# Fitting a minibinder to a RimJ/RimL acetyltransferase

The target is a RimJ/RimL family protein N-acetyltransferase from Actinomycetes, or possibly one domain of it.

Target sequence: MTDQPPDQPTGQPISQPISQPISQPAGPAGVPTERLVLVLWDAATVAAIRSGERRPDWHPDFPREDDLGAAALWHEGDPWGPRSIVSRKQQLVIGSIGFFGPPEPAADGVAEAEVGYGLVAAAHGYGLATEALTALLGRADAAGVRVRASIAPDNAASLRVAAKTGFTVLRGTTEDGELVLVRPLR

The starting design is a 67-residue minibinder: MDVDKMSNEEILEFVRENRDDFAGFMRSYVDAVAEQGGEVELDPDKNLDNLMDIIREAVKEFVKERQ

Here is the predicted structure of the unmutated complex.
């Protein structure tokens, strides 16, 4: 029997490679903030999002189209992957946040990951995306990971969040005209 | 159309209404700016204003080329 994570009552082996050249130990499955908990997606959550089978703890407007995109790219066993943004007060999933994949070396050799984030429209304007992103950026900092975001130029809410959280370098654009903003390492 | 007199909200609505045509232009515009000085450093205290200025100037050039 191969080694398995503690508290996992299955006989299935862990599929992570022995060597992770730029990956650091994952953060906990639930990352608490003042008003939120960021809960790493599991297979059951992704299956529900992909199938359209609603859960009672989802805000009516969750999942958003971008959340469906995140679910389509989800990989089991990725501790950097997407997380539900759970409002403590409402006990509802109000969006998602996470990285599109584990950190990889950039052209200059620095470990770098791309973050995505978003909230249902009703949750905008309360600083919640900033609060969620600040928590994950702290974990990226602890792991020595530089973070980038690709944000459409007409997405004022996401641009404002990036501005507030230190994405001070405009590196370029994507093929689709999104701005590639970089938060320098600390 | 006088882009200098448009509000930031009007600029964003213009981009939204012209998204497909503007996306390719924005890519070329930012690539040209980056090649002249490398990556663009934004003032940490004015980061959003700097981004809106870049977007506004790109809209200005986009409109100018269509006249």
């Amino acid at each position: 029997m191969t080694d398995q994570p503690p508290d996992q009552p299955t006989g299935q082996p862990i599929s992570q490679p022995i060597s992770q050249p730029i990956s650091q130990p994952a953060g906990p499955a639930g990352v608490p903030t003042e008003r939120l908990v960021l809960v790493l997606w599991d297979a059951a959550t992704v299956a529900a999002i992909r199938s359209g089978e609603r859960r009672p703890d989802w805000h009516p407007d969750f999942p958003r189209e971008d959340d469906l995109g995140a679910a389509a790219l989800w990989h089991e066993g990725d501790p950097w992957g997407p997380r539900s943004i759970v409002s403590r007060k409402q006990q509802l999933v109000i969006g998602s946040i996470g990285f599109f994949g584990p950190p990889e070396p950039a052209a200059d050799g620095v470990a770098e990951a791309e973050v995505g984030y978003g909230l249902v429209a009703a949750a905008h304007g309360y600083g919640l995306a900033t609060e969620a992103l600040t928590a994950l950026l702290g974990r990226a900092d602890a792991a020595g990971v530089r973070v980038r975001a690709s944000i459409a130029p007409d997405n004022a809410a996401s641009l404002r969040v990036a501005a507030k959280t230190g994405f001070t370098v405009l590196r370029g654009t994507t093929e689709d005209g999104e701005l590639v903003l970089v938060r320098p390492l600390r | 159309m006088d882009v200098d007199k448009m509000s930031n909200e009007e600029i964003l609505e213009f981009v939204r209404e012209n998204r497909d045509d503007f996306a390719g232009f924005m890519r070329s515009y930012v690539d040209a700016v980056a090649e002249q000085g490398g990556e663009v450093e934004l003032d940490p205290d004015k980061n959003l204003d700097n981004l809106m200025d870049i977007i506004r100037e790109a809209v200005k050039e986009f409109v100018k080329e269509r006249q």

The site on the target runs from a loop bearing Pro153 and Asp154, through a helix bearing Leu159, Arg160 and Ala163, into two strands joined by a turn at Glu175 and Asp176. The binder meets it with two helices and the loop between them.

All structures and binding outcomes here are computer predictions, not measurements. Each trial is compared with the baseline, the best design so far, which begins as the starting design.

## Trial 1

Is the I55L variant predicted to bind the target more tightly than the baseline?

No, predicted binding is weaker, and the mutation is dropped. Ile55, in the binder's second helix, rests against the target's Pro153 and Leu179. Leucine is equally large but branches differently, so shape may matter, although no reliable bound structure emerges to confirm this.

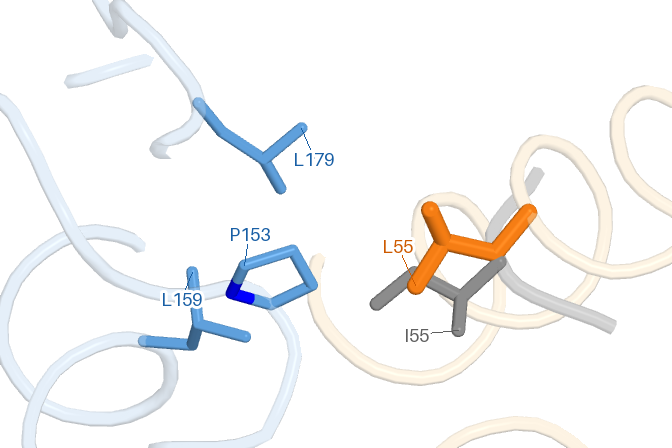
I55L near the target's Pro153, Leu159 and Leu179, with the old side chain gray, the new one orange and target residues blue. Dashes in these pictures mark polar contacts in a single prediction; only those that persist from model to model count as bonds in the text.

## Trial 2

Would the R19K and L48D variant be classed as affinity-enhancing, affinity-reducing or neutral?

Strongly affinity-reducing, by prediction, so the baseline stays. In the binder's first helix, Arg19 forms a salt bridge with the target's Asp154; in the second, Leu48 lies against the target's Leu159 and Arg160. Lysine keeps its position positive, while aspartate puts a charge beside a nonpolar surface. The variant's placement is uncertain, and neither mutation can be blamed alone.

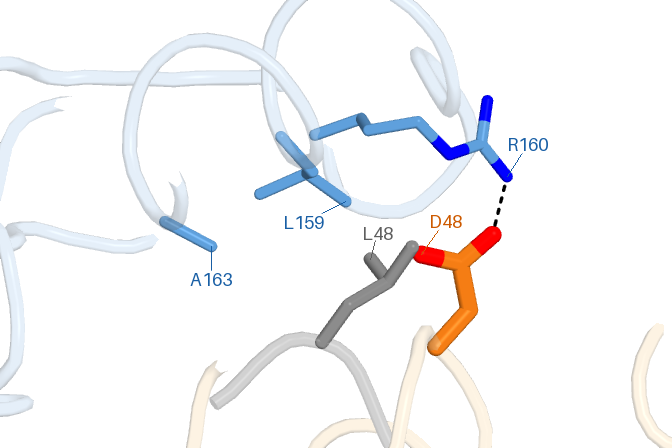
L48D beside the target's Leu159, Arg160 and Ala163.

## Trial 3

Is predicted binding impaired by I55W?

Yes, it is impaired, and Ile55 remains. Tryptophan's rigid double ring may be awkward in the second-helix spot where isoleucine meets the target's Pro153 and Leu179. That is only an inference, since the variant cannot be placed on the target with confidence.

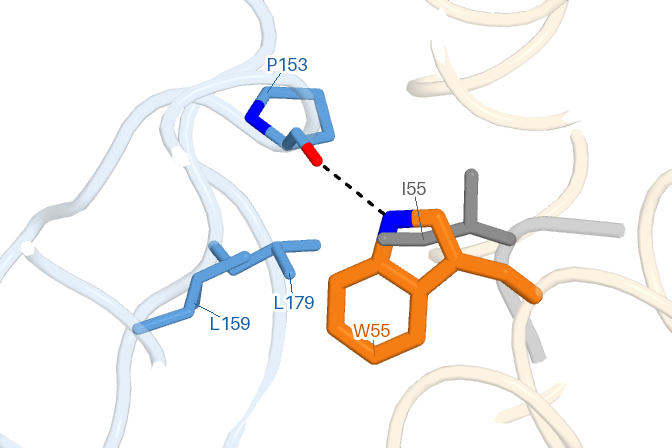
I55W near the target's Pro153, Leu159 and Leu179.

## Trial 4

If we introduce E39L and N47Q, should we expect the binder to improve?

No, expect no meaningful change; neither is adopted. In the binder's loop, Leu39 keeps glutamate's contacts with the target's Val169 and Arg171 but loses the salt bridge to Arg171. In the second helix, Gln47, like asparagine, touches the target's Ala163 and hydrogen-bonds to the Phe167 backbone. The salt bridge seems dispensable, at least in this pairing.

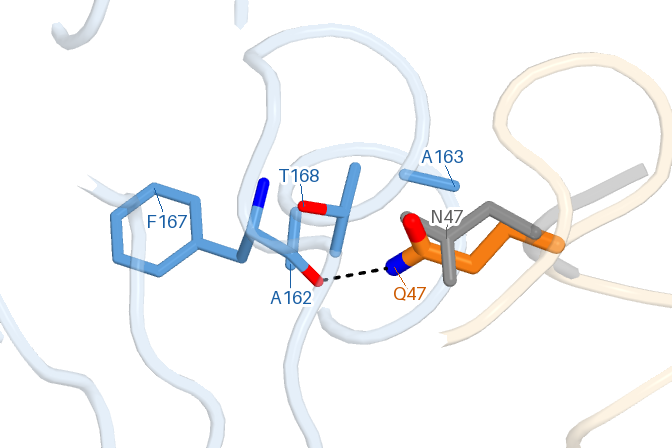
N47Q with the target's Ala163, Phe167 and Thr168.

## Trial 5

Does V30I favour predicted binding or disfavour it?

Neither, it seems, so Val30 stays. From the binder's first helix, valine and isoleucine both cover the target's Leu170, Gly172 and Thr173. The extra methyl group finds no new partner, and the binder's Ile54 loses touch with Leu170.

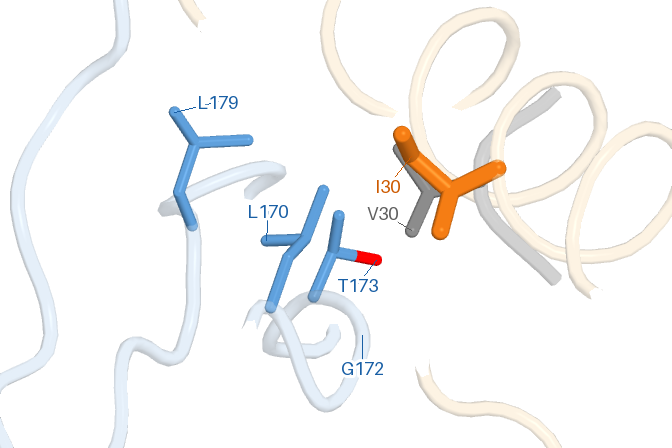
V30I against the target's Leu170, Gly172 and Thr173.

## Trial 6

How is predicted binding affected by L12T?

Positively, and by a large margin: this variant becomes the baseline. Position 12, in the binder's first helix, packs against the target's Asp154 both before and after. A small polar side chain might suit a charged neighbour, but the contacts do not explain the gain.

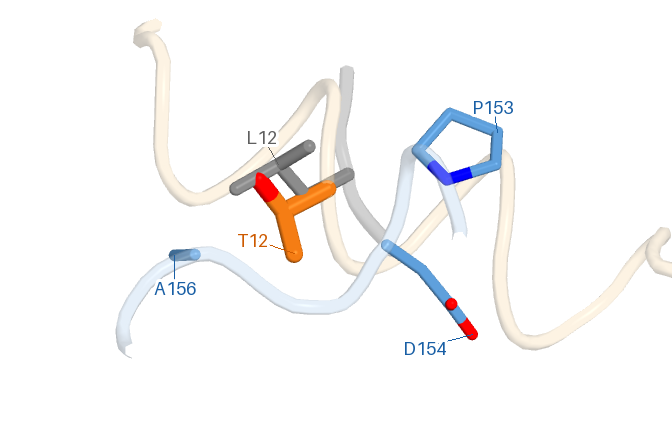
L12T near the target's Pro153, Asp154 and Ala156.

## Trial 7

Is the V15K variant expected to bind more tightly than the baseline?

No, predicted binding is far weaker, and Val15 is kept. This first-helix residue of the binder sits against the target's Pro153 and Asp154. Lysine could in principle pair with the aspartate, yet no dependable complex is predicted. A long, charged side chain probably fits poorly where compact valine meets the proline ring.

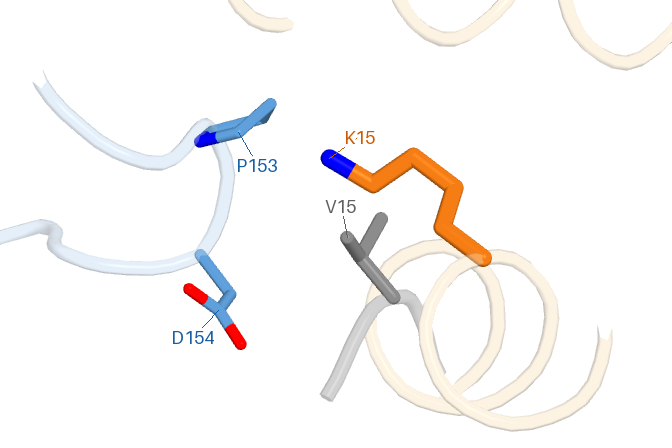
V15K beside the target's Pro153 and Asp154.

## Trial 8

Is the R27I and N47F variant predicted to be affinity-enhancing, affinity-reducing or neutral?

Affinity-reducing, and heavily so; the pair is discarded. In the binder's first helix, Ile27 touches the target's Glu175 as arginine does. In the second, Phe47 gives up asparagine's Ala163 contact and hydrogen bond to the Phe167 backbone, lying instead against the target's Phe167, Thr168 and Leu181.

The binder's Leu42, Ile54 and Ile55 also lose contact with Thr168, Leu170 and Leu179, respectively. The ring may be prying the surfaces apart, though its effect is not isolated.

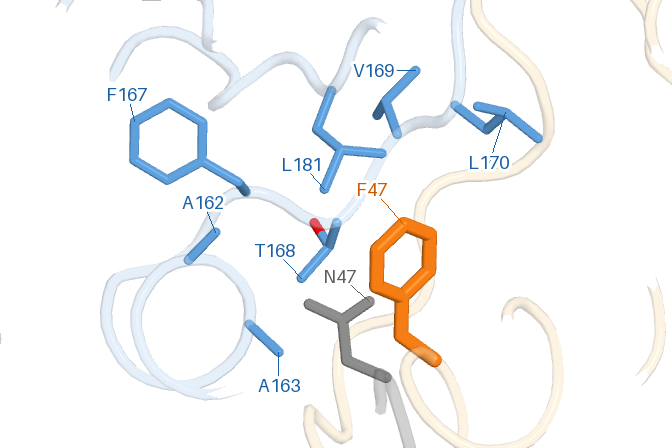
N47F among the target's Ala163, Phe167, Thr168 and Leu181.

## Trial 9

Does A23T impair predicted binding?

Yes, it does, so Ala23 stays. This residue in the binder's first helix only grazes the target's Asp176 and Gly177, whereas threonine packs against Asp176. The closer contact brings no benefit, perhaps because a branched side chain crowds the target's turn.

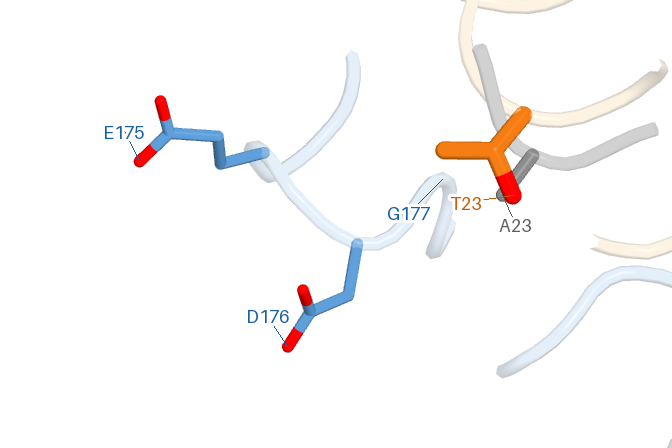
A23T near the target's Glu175, Asp176 and Gly177.

## Trial 10

Should we expect an improvement from V30F and I55R together?

No, expect little change, and the baseline stands. In the binder's first helix, Phe30 keeps the target's Leu170 and Thr173 but exchanges Gly172 for Leu179. In the second, Arg55 leaves Leu179, stays against Pro153 and hydrogen-bonds to that proline's backbone. The binder's Leu48 shifts from the target's Leu159 to Ala163, while its Met52 picks up Leu159. These exchanges may simply cancel out.

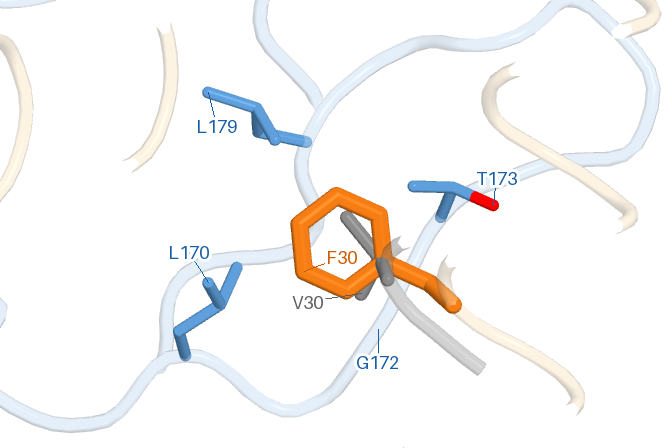
V30F with the target's Leu170, Gly172, Thr173 and Leu179.

## Trial 11

Do M26I and N47W favour predicted binding or disfavour it?

They disfavour it and are not kept. In the binder's first helix, Ile26 touches the target's Gly177 instead of methionine's partner, Leu179. In the second, Trp47 retains asparagine's contacts and hydrogen bond while extending its packing to the target's Leu159, Phe167 and Leu181.

Meanwhile, the binder's Leu51 moves from Leu181 to Leu159 and Leu179, and its Ile54 leaves Leu170. A large ring at 47 again seems to displace neighbours, although M26I could also be responsible.

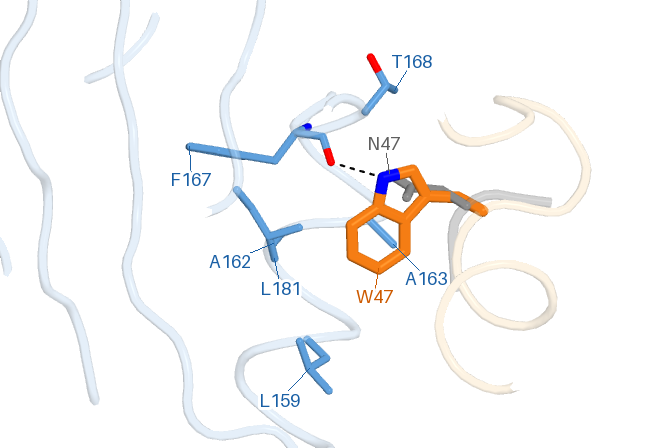
N47W among the target's Leu159, Ala163, Phe167, Thr168 and Leu181.

## Trial 12

How is predicted binding affected by L48V and I55V?

Very negatively, so the baseline holds. Both mutations shorten side chains in the binder's second helix. Val48 keeps the target's Arg160 but loses Leu159, and Val55 keeps Pro153 but loses Leu179. The binder's Leu51 gains contact with Leu159, apparently too little to offset the thinner nonpolar packing.

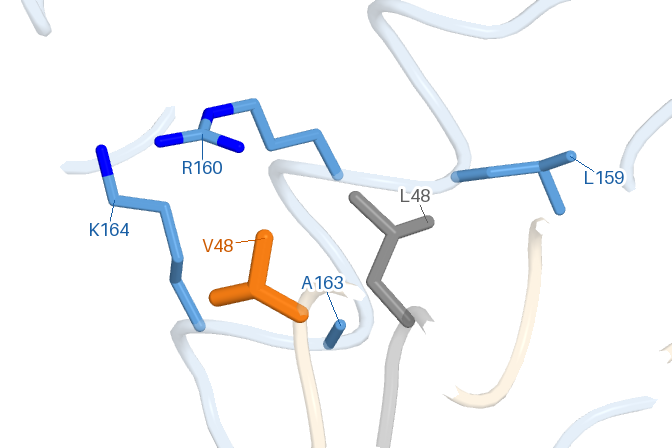
L48V near the target's Leu159, Arg160 and Ala163.

## Trial 13

Is the L51E variant predicted to bind more tightly than the baseline?

No, it is predicted to bind more weakly, and Leu51 stays. In the binder's second helix, leucine meets the target's Leu181, while glutamate meets both Leu181 and Leu159. Placing a charge between two leucines is probably costly. The binder's Asn47 also loses its Ala163 contact and its hydrogen bond to the Phe167 backbone.

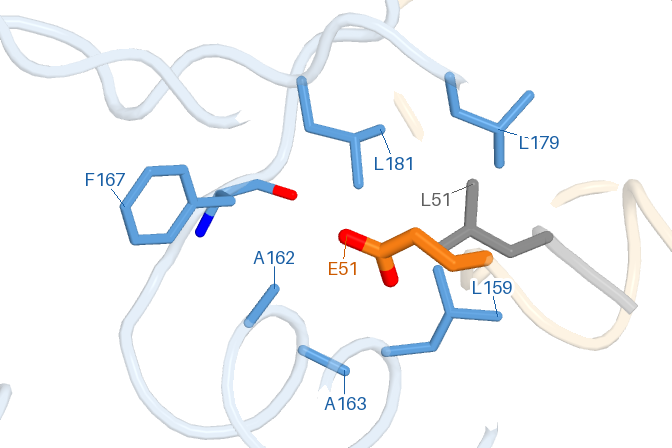
L51E with the target's Leu159, Leu179 and Leu181.

## Trial 14

Would the M26F and R27H variant be classed as affinity-enhancing, affinity-reducing or neutral?

Affinity-enhancing, by prediction, and both first-helix mutations enter the baseline. Where the binder's methionine touches only the target's Leu179, Phe26 also covers Pro153, Thr173 and Gly177. His27 keeps arginine's contact with Glu175, adds one with Thr174, and hydrogen-bonds to Thr173 and the backbones of both threonines.

Elsewhere, the binder's Asn47 loses its hydrogen bond to Phe167, Ile54 leaves Leu170, and Ile55 leaves Leu179. The broader coverage plausibly outweighs these losses, but the credit cannot be divided between the mutations.

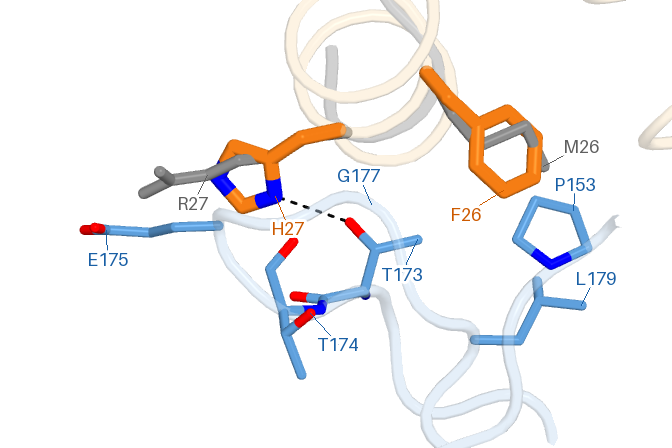
M26F and R27H against the target's Pro153, Thr173, Thr174, Glu175, Gly177 and Leu179.

## Trial 15

Is predicted binding impaired by H27I and N47A?

Not at all; it is enhanced, and the pair joins the baseline. In the binder's first helix, Ile27 abandons histidine's hydrogen bonds and packs against the target's Glu175 and Gly177. In the second, Ala47 still touches the target's Ala163 but loses the hydrogen bond that asparagine makes to its backbone in this baseline. The binder's Val30 regains Leu170, while its Phe26 leaves Gly177.

Those hydrogen bonds therefore seem unnecessary, and a snug nonpolar fit may serve better. Ile27 also appears in trial 8, which suggests that its value depends on companions such as residues 26 and 47.

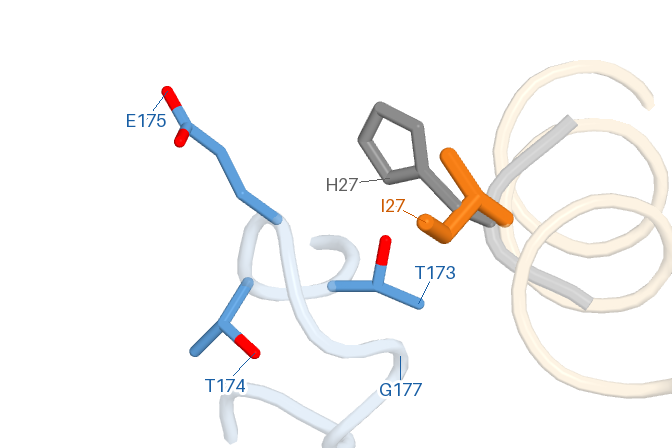
H27I beside the target's Thr173, Thr174, Glu175 and Gly177.

## Trial 16

If we introduce T12F and L48M, should we expect the binder to improve?

No, expect much the same result; neither is retained. In the binder's first helix, Phe12 adds the target's Pro153 and Ala156 to threonine's contact with Asp154. In the second, Met48 matches leucine's contacts with Leu159 and Arg160. A large nonpolar residue at 12 is tolerated in this pairing, so size and polarity alone seem unlikely to explain threonine's earlier advantage.

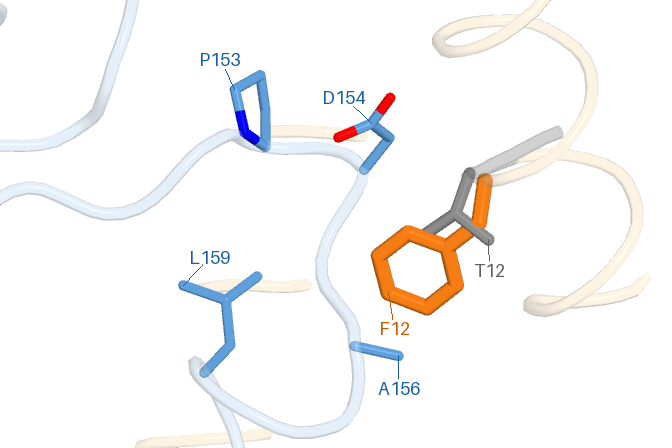
T12F with the target's Pro153, Asp154 and Ala156.

## Trial 17

On the current baseline, do L48V and I55V favour predicted binding or disfavour it?

They disfavour it and are dropped. In the binder's second helix, Val48 keeps the target's Arg160 but trades Leu159 for Ala163, and Val55 touches only Pro153, as isoleucine now does. The binder's loop residue Pro44 also loses Thr168. The decline is milder than in trial 12, possibly because position 55 no longer has a Leu179 contact to lose.

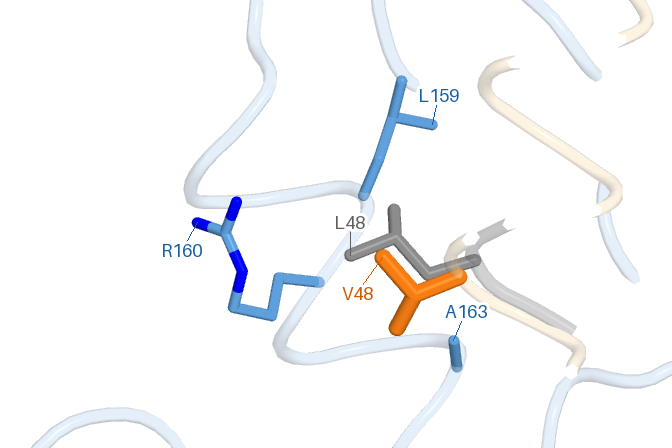
L48V beside the target's Leu159, Arg160 and Ala163.

## Trial 18

How is predicted binding affected by L51M?

It isn't, really, so Leu51 remains. In the binder's second helix, methionine keeps the target's Leu181 and also reaches Leu159 and Ala163. Set beside glutamate's result, this suggests that staying nonpolar matters more here than adding contacts.

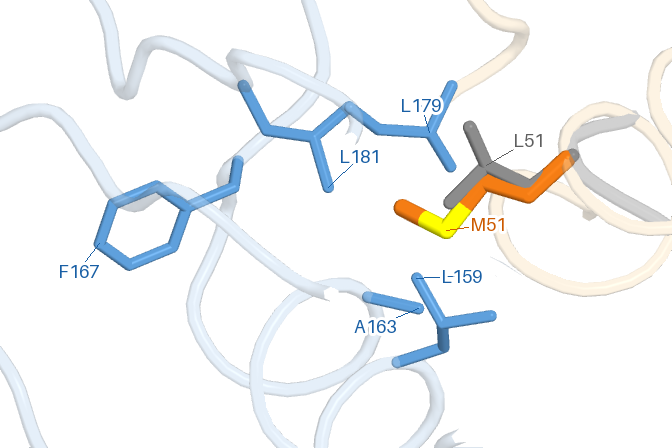
L51M among the target's Leu159, Ala163 and Leu181.

## The resulting design

The best design comes from trial 15 and differs from the start by L12T, M26F, R27I and N47A. It is predicted to bind far better than the starting design, with a confidently modelled interface.

Final sequence: MDVDKMSNEEITEFVRENRDDFAGFFISYVDAVAEQGGEVELDPDKALDNLMDIIREAVKEFVKERQ

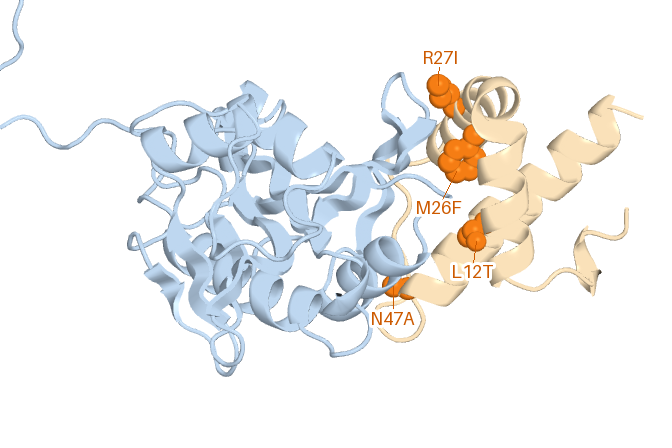
The whole final complex, with the target pale blue, the binder pale orange and side chains that differ from the start as orange spheres.

## What does this target want from a binder?

Around the target's Pro153 and Asp154, the predictions favour the binder's Thr12 and compact Val15. They are flanked by Arg16, which hydrogen-bonds to the Asp154 backbone, and Arg19, which forms a salt bridge with its side chain. Along the target's strands and turn, they favour nonpolar cover: aromatic Phe26, Ile27, and valine or isoleucine at 30, with a small alanine at 23. The binder's Val40 and Leu42 make backbone hydrogen bonds with the target's Leu170 and Thr168, though neither position is varied here.

In the binder's second helix, the predictions favour small Ala47, leucine or methionine at 48 and 51, and Ile55 against the target's Pro153. The preferences at 26, 27, 47 and 48 rest on paired mutations and are less certain.

The predictions weigh against lysine at 15, threonine at 23, glutamate at 51, and leucine or tryptophan at 55. From paired trials, they also caution against large rings at 47, aspartate at 48, and shortening 48 and 55 together. Throughout, a side chain's fit appears to matter more than how many target residues it touches.